# Redesigning a nanobody against an archaeal Fido domain protein

The starting design is a nanobody (VHH) of 113 residues, modelled against a mostly helical surface of a Fido domain-containing protein from a Candidatus Woesearchaeota archaeon.

Target sequence: MFIEKDVINLNKLFSNGIIRNKGSLSFALSSIKNKGSLEQLSYLARAVITDHVFEDGNKRTAAVLIIAYFTEFEIGFDKERITKAVLDIAAKNITNIAKIRRMIKNVIR

Starting nanobody: DVQLQASGGGSVQAGGSLRLSCVASQNVSSFVIVGWYRQVPGSQRERVALIFPEKPTYAGSVEGRFTISRDNAKNSIYLQMNNLKPEDSAVYYCRAVSFNLYWGQGTQVTVSS

Here is the predicted structure of the unmutated complex.
């Protein structure tokens, strides 16, 4: 299960790990308890992409988060579709968890 | 581009030990997942051990016998394999994952009865 340190460490791959919106990160982390992998990804993706949890590197952090989850659970995916989903969520400012979940599910092969 | 070079394979009697090493051409701390997979000819690669993001996990068949570790200072990923069994014989591949996914070349492990 992800904790705050884990999400910060993902952002540090691309940026400085500085949190701009701690409330949204805390809410997402509390919301993923006892959830399936797609639901967990949906809450974290919303926090990182839509709520801009980090000062910088939010989209790249979200993309790597999705890649890491699918790799961990041995789920096949299309990396180009991950990129498109992340960009679409950001551009359309999507906040609905069920819609984000459907968009993430559509990257599966 | 990242290169992963696996080494440390060899032949050993059942009950023996081997230590696999994988050296990355770039900073190992930049990967969200590092791990080891293995493959027997004619089968798909199977997961042996992963670190994600900081927590190791193991296939049930190797838990308690194998230990994965990462040394960021040496840009290296290790697999300590103890109490080896003939069914552990395979080509072992290291893997690193960030935005891109990388495989090493593989190193052969052969365990005789």
């Amino acid at each position: 299960m992800f904790i705050e340190k884990d999400v910060i460490n993902l952002n540090k791959l691309f940026s400085n790990g500085i949190i701009r919106n701690k409330g949204s990160l805390s809410f997402a982390l509390s919301s993923i308890k006892n959830k399936g992998s797609l639901e967990q990804l949906s809450y974290l993706a919303r926090a990182v992409i839509t709520d801009h949890v980090f000062e910088d590197g939010n989209k790249r952090t979200a993309a790597v988060l999705i890649i890491a989850y699918f790799t961990e659970f041995e789920i096949g995916f299309d990396k180009e579709r991950i990129t498109k989903a992340v960009l679409d969520i950001a551009a359309k400012n999507i906040t609905n968890i069920a819609k984000i979940r459907r968009m993430i599910k559509n990257v599966i092969r | 581009d990242v290169q992963l070079q696996a080494s440390g394979g060899g032949s050993v009697q059942a009950g023996g030990s081997l230590r696999l090493s994988c050296v990355a051409s770039q900073n190992v701390s930049s990967f969200v997942i590092v791990g080891w997979y293995r493959q027997v000819p004619g089968s798909q690669r199977e997961r042996v051990a992963l670190i994600f993001p900081e927590k190791p996990t193991y296939a049930g068949s190797v838990e308690g016998r194998f230990t994965i570790s990462r040394d960021n200072a040496k840009n290296s990923i290790y697999l300590q394999m103890n109490n080896l069994k003939p069914e552990d014989s395979a080509v072992y591949y290291c893997r690193a994952v960030s935005f891109n996914l990388y495989w090493g070349q593989g190193t052969q492990v052969t365990v005789s009865s």

Residues are numbered sequentially along each chain, not by an antibody convention. In the binder's first binding loop, CDR1, V32 and I33 rest on a patch formed by target L10, V64, A68 and T71. In CDR2, F52 lies against target F2, A68 and E72, and P53 meets target D6. In CDR3, F99 covers target A63 and V64, N100 hydrogen bonds to target K79, and L101 leans on target F77. From the framework, R47 hydrogen bonds to the backbone of target E72 and forms a salt bridge with target E74.

All structures and binding changes here are computed predictions, not measurements.

## Step 1: Positions 31 and 32

Two CDR1 substitutions come together: F to A at position 31 and V to F at position 32. Beforehand, F31 only grazes target L13, while V32 sits against target L10, V64 and A68.

Predicted binding is reduced, and the starting design stays. The variant cannot be placed reliably on the target, so its contacts are unknown. A phenyl ring may be too bulky for position 32, but losing the ring at 31 could also matter.

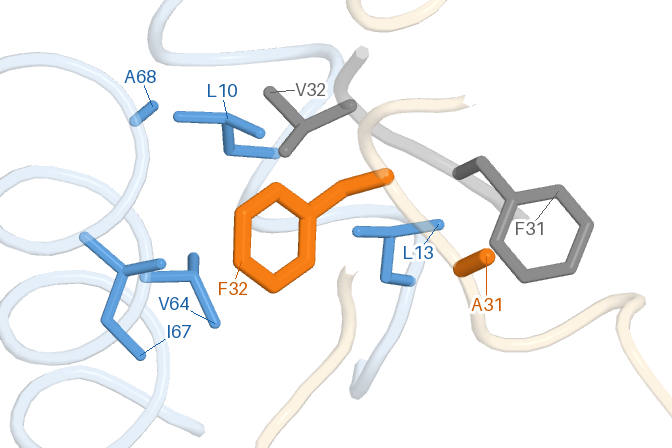
V to F at position 32 and F to A at position 31, with old side chains in gray, new ones in orange, and target L10, L13, V64, I67 and A68 in blue. Only one of the repeated predictions is pictured each time, with dashes for its possible hydrogen bonds; the description keeps to bonds found in a majority of the models.

## Step 2: Position 55

The substitution is K to R at position 55 in CDR2, where the lysine has no consistent partner on the target.

Predicted binding is improved, and R55 is carried forward. The arginine forms a salt bridge with target D6 and a hydrogen bond to the backbone of target M1. Its broad guanidinium group can donate hydrogen bonds in several directions, which probably lets it engage both. Other contacts shift too: binder F52 trades target E72 for D6 and L10, binder P53 reaches target N9, and binder R47 loses its salt bridge.

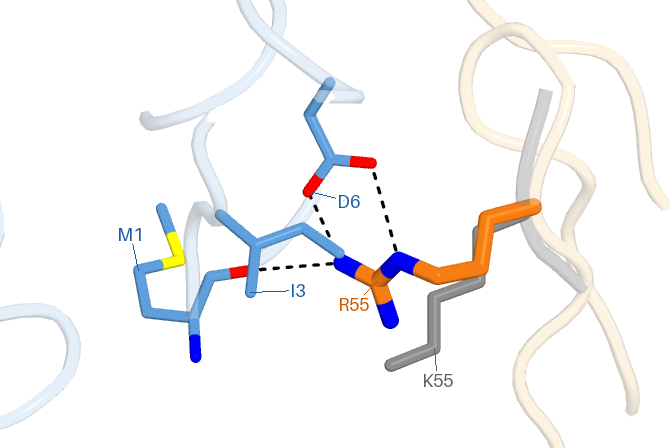
K to R at position 55 beside target M1, I3 and D6, with the old binder laid onto the new pose.

## Step 3: Positions 53 and 55

CDR2 receives P to Y at position 53 and R to Y at position 55. In the best design so far, P53 rests on target N9 and L10, and R55 engages target M1 and D6.

Predicted binding is greatly reduced, and both are discarded. No dependable model of the complex emerges. Tyrosine cannot supply arginine's charge, and replacing proline may loosen the loop, but the two effects cannot be separated.

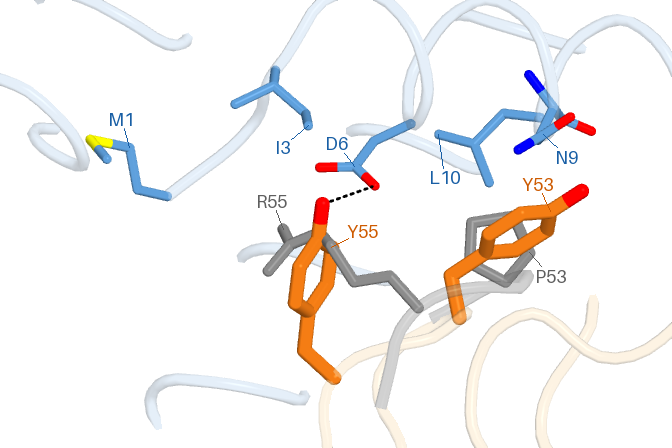
P to Y at position 53 and R to Y at position 55, with target M1, I3, D6, N9 and L10.

## Step 4: Position 100

In CDR3, N to E at position 100 replaces an amide that hydrogen bonds to target K79.

Predicted binding is essentially unchanged, so N100 stays. The glutamate lies against K79 and forms a salt bridge with it. Charged groups give up favorable interactions with water when they pair, which may cancel the added attraction.

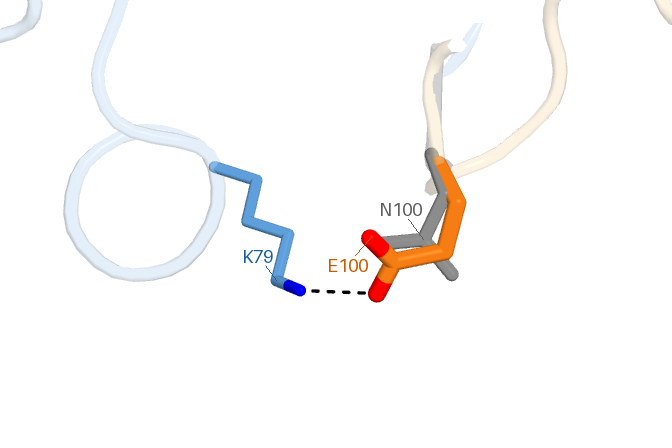
N to E at position 100, next to target K79.

## Step 5: Position 32

This step makes V to A at position 32 in CDR1. The valine currently presses on target L10, L13 and V64.

The result is improved predicted binding, and A32 joins the best design so far. Alanine only brushes those residues and target A68. Meanwhile binder L50 comes against target E72, and binder F52 leaves target D6. A smaller side chain may let the surrounding surface settle more comfortably, a reading consistent with the phenylalanine in step 1.

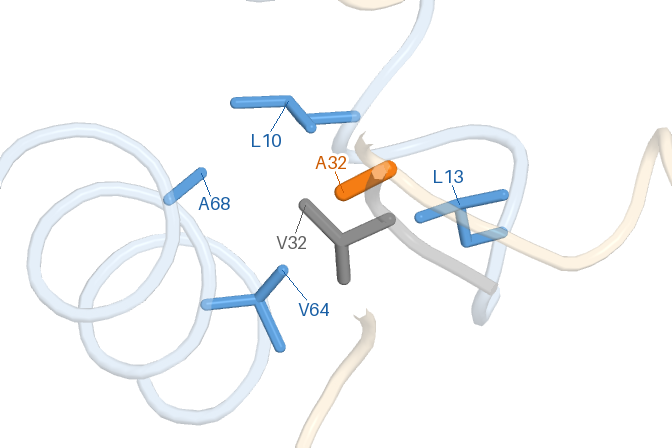
V to A at position 32, facing target L10, L13, V64 and A68.

## Step 6: Position 52

Next comes F to L at position 52 in CDR2, where the ring contacts target F2, L10 and A68.

Predicted binding is improved, and L52 is kept. Leucine retains target F2 and lies against E72 in place of L10 and A68. It is still hydrophobic, so the likely advantage is a smaller, more adaptable shape.

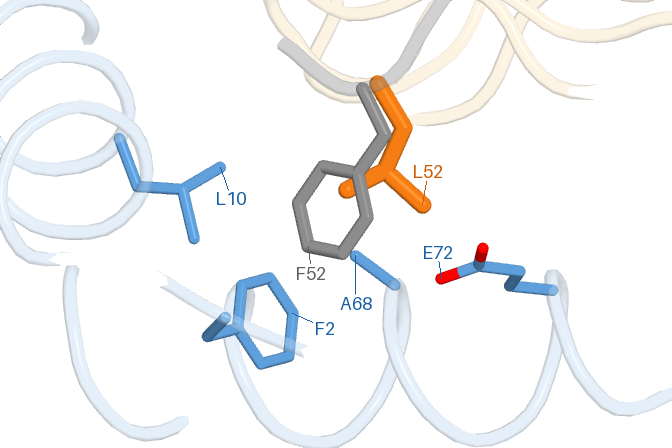
F to L at position 52, among target F2, L10, A68 and E72.

## Step 7: Positions 52 and 99

L to I at position 52 in CDR2 is paired with F to A at position 99 in CDR3. L52 touches target F2 and E72, and F99 by now lies on target I67 and K79.

Together they reduce predicted binding, and neither is retained. I52 keeps E72 but loses F2, A99 offers only a backbone hydrogen bond to K79, and binder R55 loses its bond to target M1. Both sites give up hydrophobic contact, so either could be responsible.

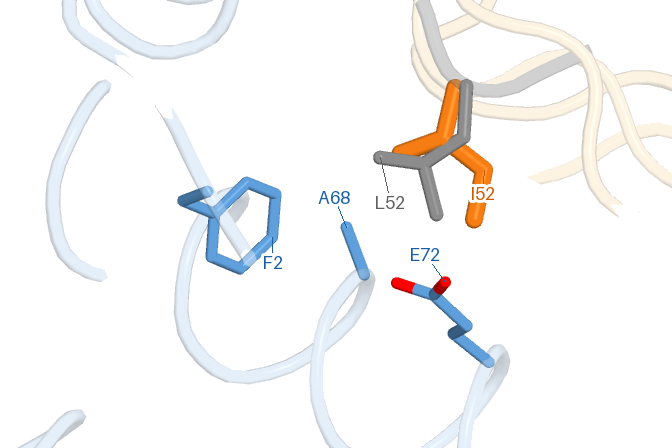
L to I at position 52, with target F2, A68 and E72.

## Step 8: Position 30

The substitution is S to R at position 30, a CDR1 site that just skims target L13.

Predicted binding stays about level, and serine remains. Arginine makes the same faint contact and finds no acidic partner, suggesting that this position lies at the margin of the interface.

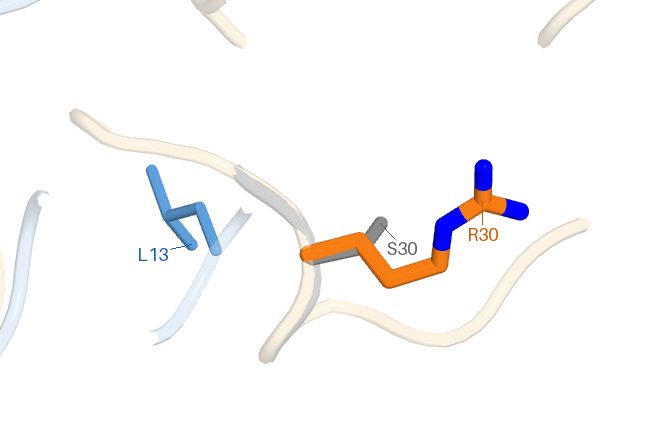
S to R at position 30, near target L13.

## Step 9: Position 95

At the base of CDR3, R to E at position 95 reverses the charge of a residue in light contact with target T71.

Predicted binding is reduced, so R95 stays. Glutamate touches T71 just as lightly, but binder F99 moves from target I67 and K79 to F14 and V64, and binder R55 loses its bond to target M1. The effect may be indirect, or a negative charge may be unwelcome near target E72.

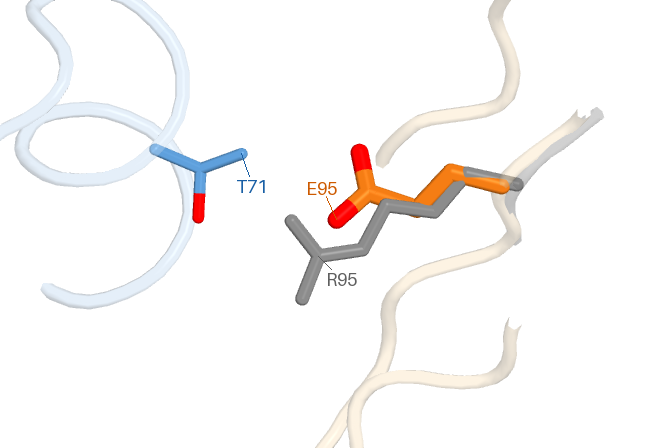
R to E at position 95, near target T71.

## Step 10: Positions 54 and 99

This step combines E to Q at position 54 in CDR2 with F to Q at position 99 in CDR3. E54 rests against target N9, and F99 against target I67 and K79.

Predicted binding falls sharply, and the pair is dropped. Q54 scarcely reaches N9, Q99 lies against target F14 and R60, and binder L52 loses target E72. A polar amide probably suits the largely hydrophobic surface opposite position 99 poorly, though position 54 may share the blame.

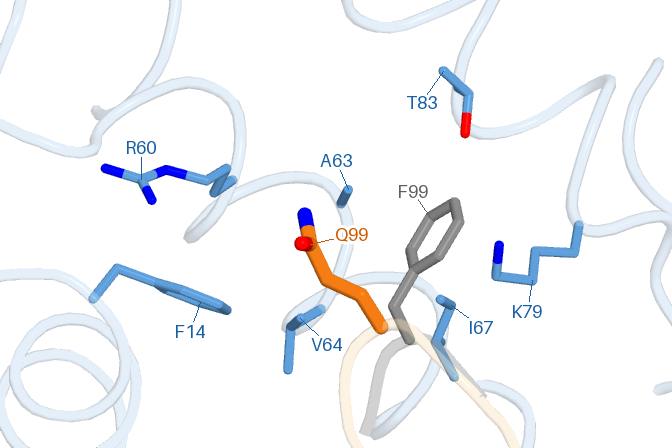
F to Q at position 99, with target F14, R60, A63, V64, I67, K79 and T83.

## Step 11: Positions 33 and 99

I to P at position 33 in CDR1 accompanies F to Y at position 99 in CDR3. I33 covers target A68 and T71, while F99 meets target I67 and K79.

A large reduction in predicted binding follows, leaving the best design so far as it is. P33 holds A68 but loses T71, whereas Y99 keeps the old partners and adds target A63. Proline could cost both packing and backbone shape, but a penalty from the tyrosine hydroxyl cannot be excluded.

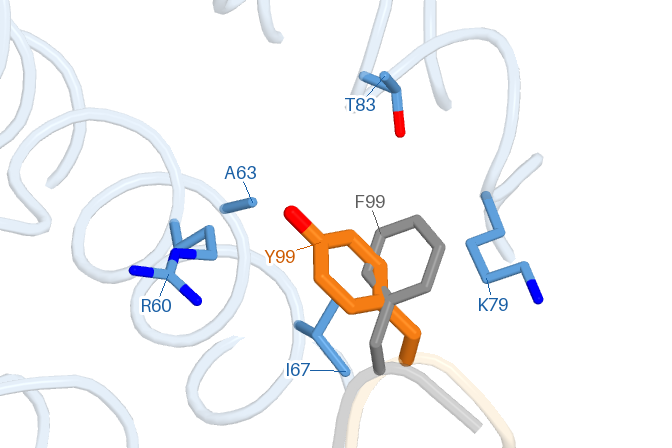
F to Y at position 99, with target R60, A63, I67, K79 and T83.

## Step 12: Position 52

Here the substitution is L to Y at position 52, where the CDR2 leucine sits against target F2 and E72.

Predicted binding is reduced, and leucine stays. Tyrosine contacts target F2 and A68, much as phenylalanine does before step 6, and binder E54 slips away from target N9. Both aromatic residues fare worse than leucine, which suggests that a ring fits this space less well.

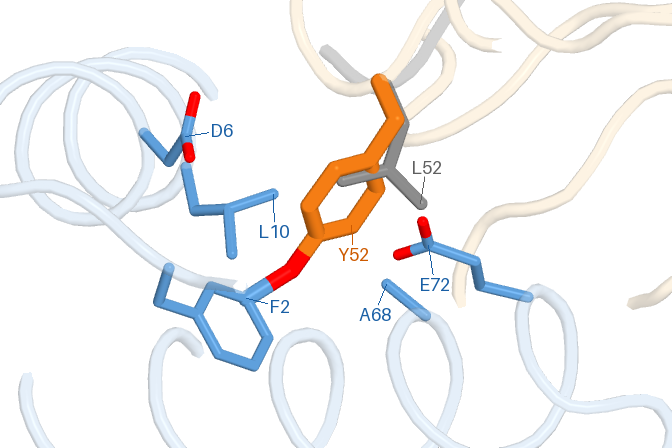
L to Y at position 52, among target F2, D6, L10, A68 and E72.

## Step 13: Positions 50 and 99

L to Y at position 50 in CDR2 comes with F to L at position 99 in CDR3. L50 leans on target E72, and F99 on target I67 and K79.

Predicted binding is improved, and both are carried forward. Y50 keeps the contact with E72 and adds a hydrogen bond to it, while L99 settles on target F14, A63 and V64. Binder R47 now hydrogen bonds to the backbone of target T71 and lies along E72 and E74. A hydroxyl suits a carboxylate and leucine suits a nonpolar patch, so either substitution, or both, could explain the gain.

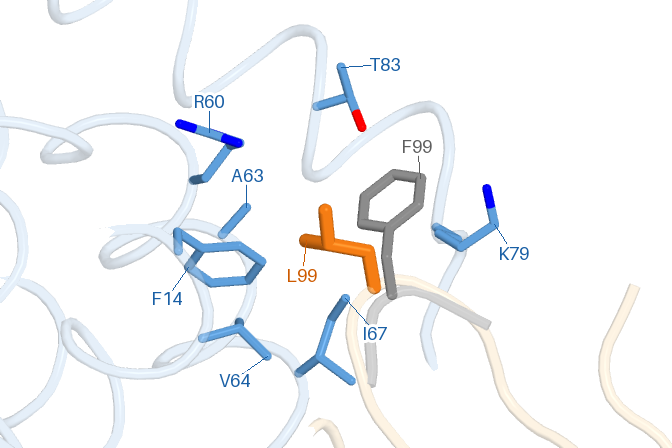
F to L at position 99, with target F14, R60, A63, V64, I67, K79 and T83.

## Step 14: Position 33

In CDR1, I to S at position 33 replaces the side chain covering target A68 and T71.

Predicted binding is strongly reduced, so I33 remains. Serine turns to target E72 and hydrogen bonds with it. Binder R95 gains a salt bridge to E72 and contact with T71, and binder V97 reaches A68. However, binder Y50 loses its hydrogen bond to E72, and binder R47 its bond to T71. The new polar contacts apparently cannot make up for the lost isoleucine packing and the disturbed network around it.

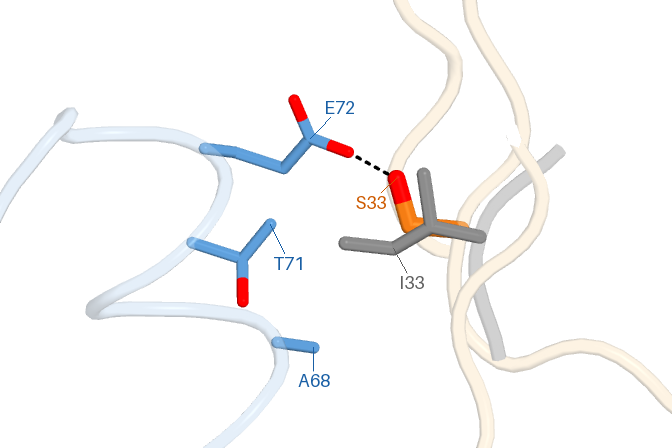
I to S at position 33, facing target A68, T71 and E72.

## Step 15: Position 98

S to A at position 98 removes a hydroxyl from a CDR3 residue that lightly touches target V64 and I67.

There is no clear change in predicted binding, and S98 is retained. Alanine makes the same glancing contacts, so the hydroxyl seems to contribute little.

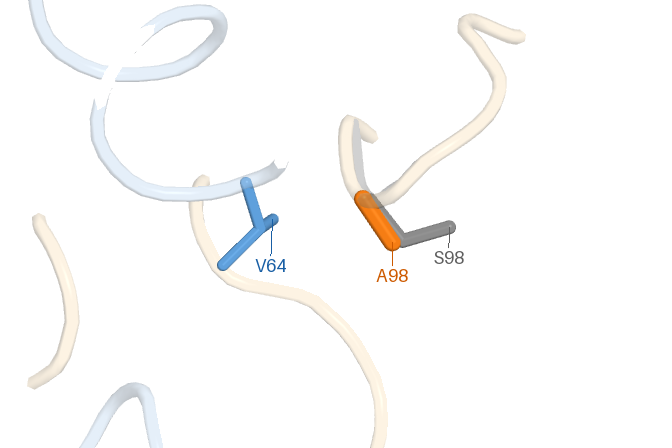
S to A at position 98, near target V64.

## Step 16: Position 31

The substitution is F to V at position 31 in CDR1, whose ring only grazes target L13.

Predicted binding is reduced, and F31 stays. Valine grazes L13 too, so the contacts do not explain the loss. The ring may help to hold CDR1 in shape.

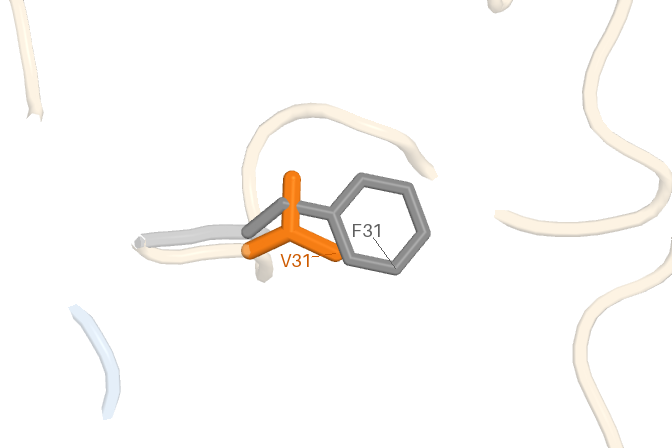
F to V at position 31, with no target residue close enough to be drawn.

## Step 17: Positions 54 and 100

E to D at position 54 in CDR2 is combined with N to D at position 100 in CDR3. E54 now has only slight contact with target N9, and N100 hydrogen bonds to target K79.

Predicted binding is about the same, so neither is adopted. D54 hydrogen bonds to N9, and D100 forms a salt bridge with K79. Binder L99 gains target R60, while binder R47 and P53 lose packing on target E72 and L10, respectively. As in step 4, a charged partner for K79 seems to offer no net advantage.

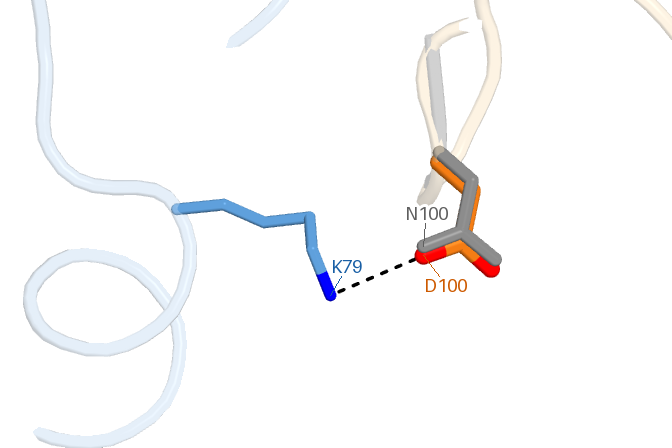
N to D at position 100, next to target K79.

## Step 18: Position 31

This step makes F to I at position 31, the CDR1 site in faint contact with target L13.

Isoleucine reduces predicted binding and is not kept. Its contact with L13 is equally faint, so the interface again offers no explanation. With alanine, valine and isoleucine all appearing in poorer designs, a structural role for the large ring is plausible.

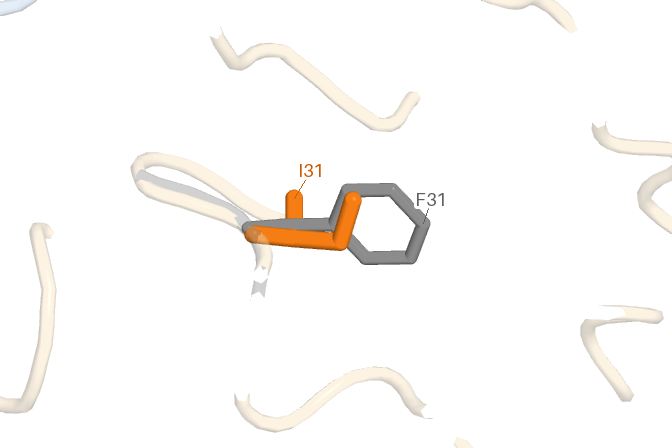
F to I at position 31, with no target residue near enough to show.

## Step 19: Position 54

E to D at position 54 is made alone, shortening the CDR2 side chain that brushes target N9.

Predicted binding is effectively unchanged, and E54 remains. Aspartate again hydrogen bonds to N9, but that bond may simply replace one made with water.

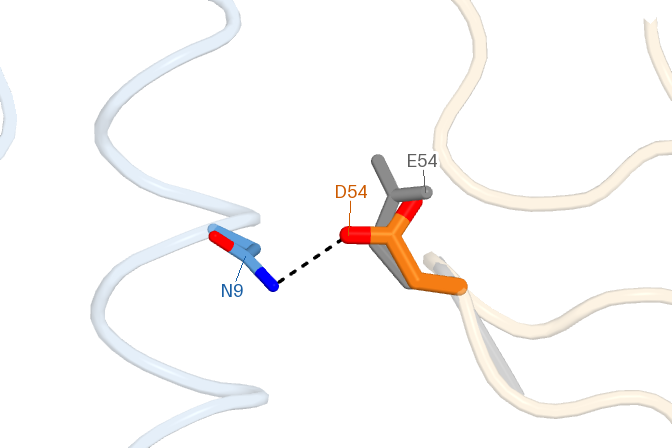
E to D at position 54, next to target N9.

## The resulting design

The best design overall is the one from step 13. It carries V to A at position 32, L to Y at position 50, F to L at position 52, K to R at position 55 and F to L at position 99. Its predicted binding is greatly improved over the start, and its interface is modelled with confidence.

Final nanobody: DVQLQASGGGSVQAGGSLRLSCVASQNVSSFAIVGWYRQVPGSQRERVAYILPERPTYAGSVEGRFTISRDNAKNSIYLQMNNLKPEDSAVYYCRAVSLNLYWGQGTQVTVSS

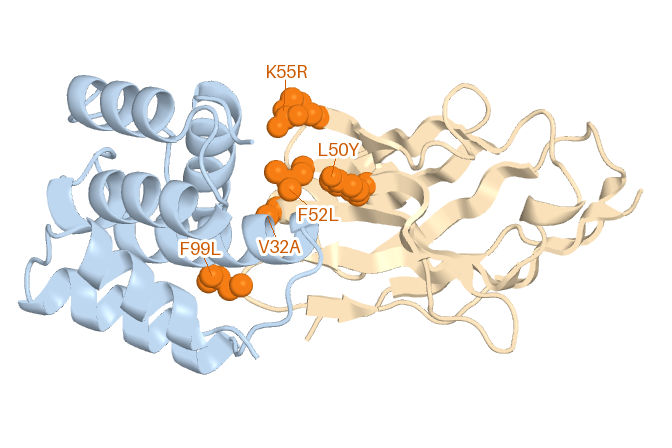
The whole final complex, with the target in pale blue, the binder in pale orange and the side chains that differ from the start as orange spheres.

## What this target wants from a binder

The predictions favor medium-sized hydrophobic side chains across much of this site. Binder I33 covers target A68 and T71, L52 meets target F2 and E72, and L99 lies on target F14, A63 and V64. Binder P53 rests on target D6, N9 and L10, and L101, which is never varied, on target F77. Position 32 does best with a small alanine.

Around that packing, the favored polar residues address the target's acidic groups. Binder R55 pairs with target D6, Y50 hydrogen bonds to target E72, and framework R47 bonds to the backbone of target T71 and E72. The evidence for Y50 and L99 applies to them as a pair. Opposite target K79, a neutral N100 is enough, and extra polar contacts from positions 54 and 100 bring no predicted gain.

The predictions argue against serine at 33, aromatic rings at 52, glutamate at 95 and smaller aliphatic residues in place of F31, even though positions 31 and 95 hardly touch the target. Phenylalanine at 32, proline at 33, isoleucine at 52, tyrosine at 53 and 55, glutamine at 54, and alanine, glutamine or tyrosine at 99 also look unfavorable, with less certainty because each is seen only alongside another substitution.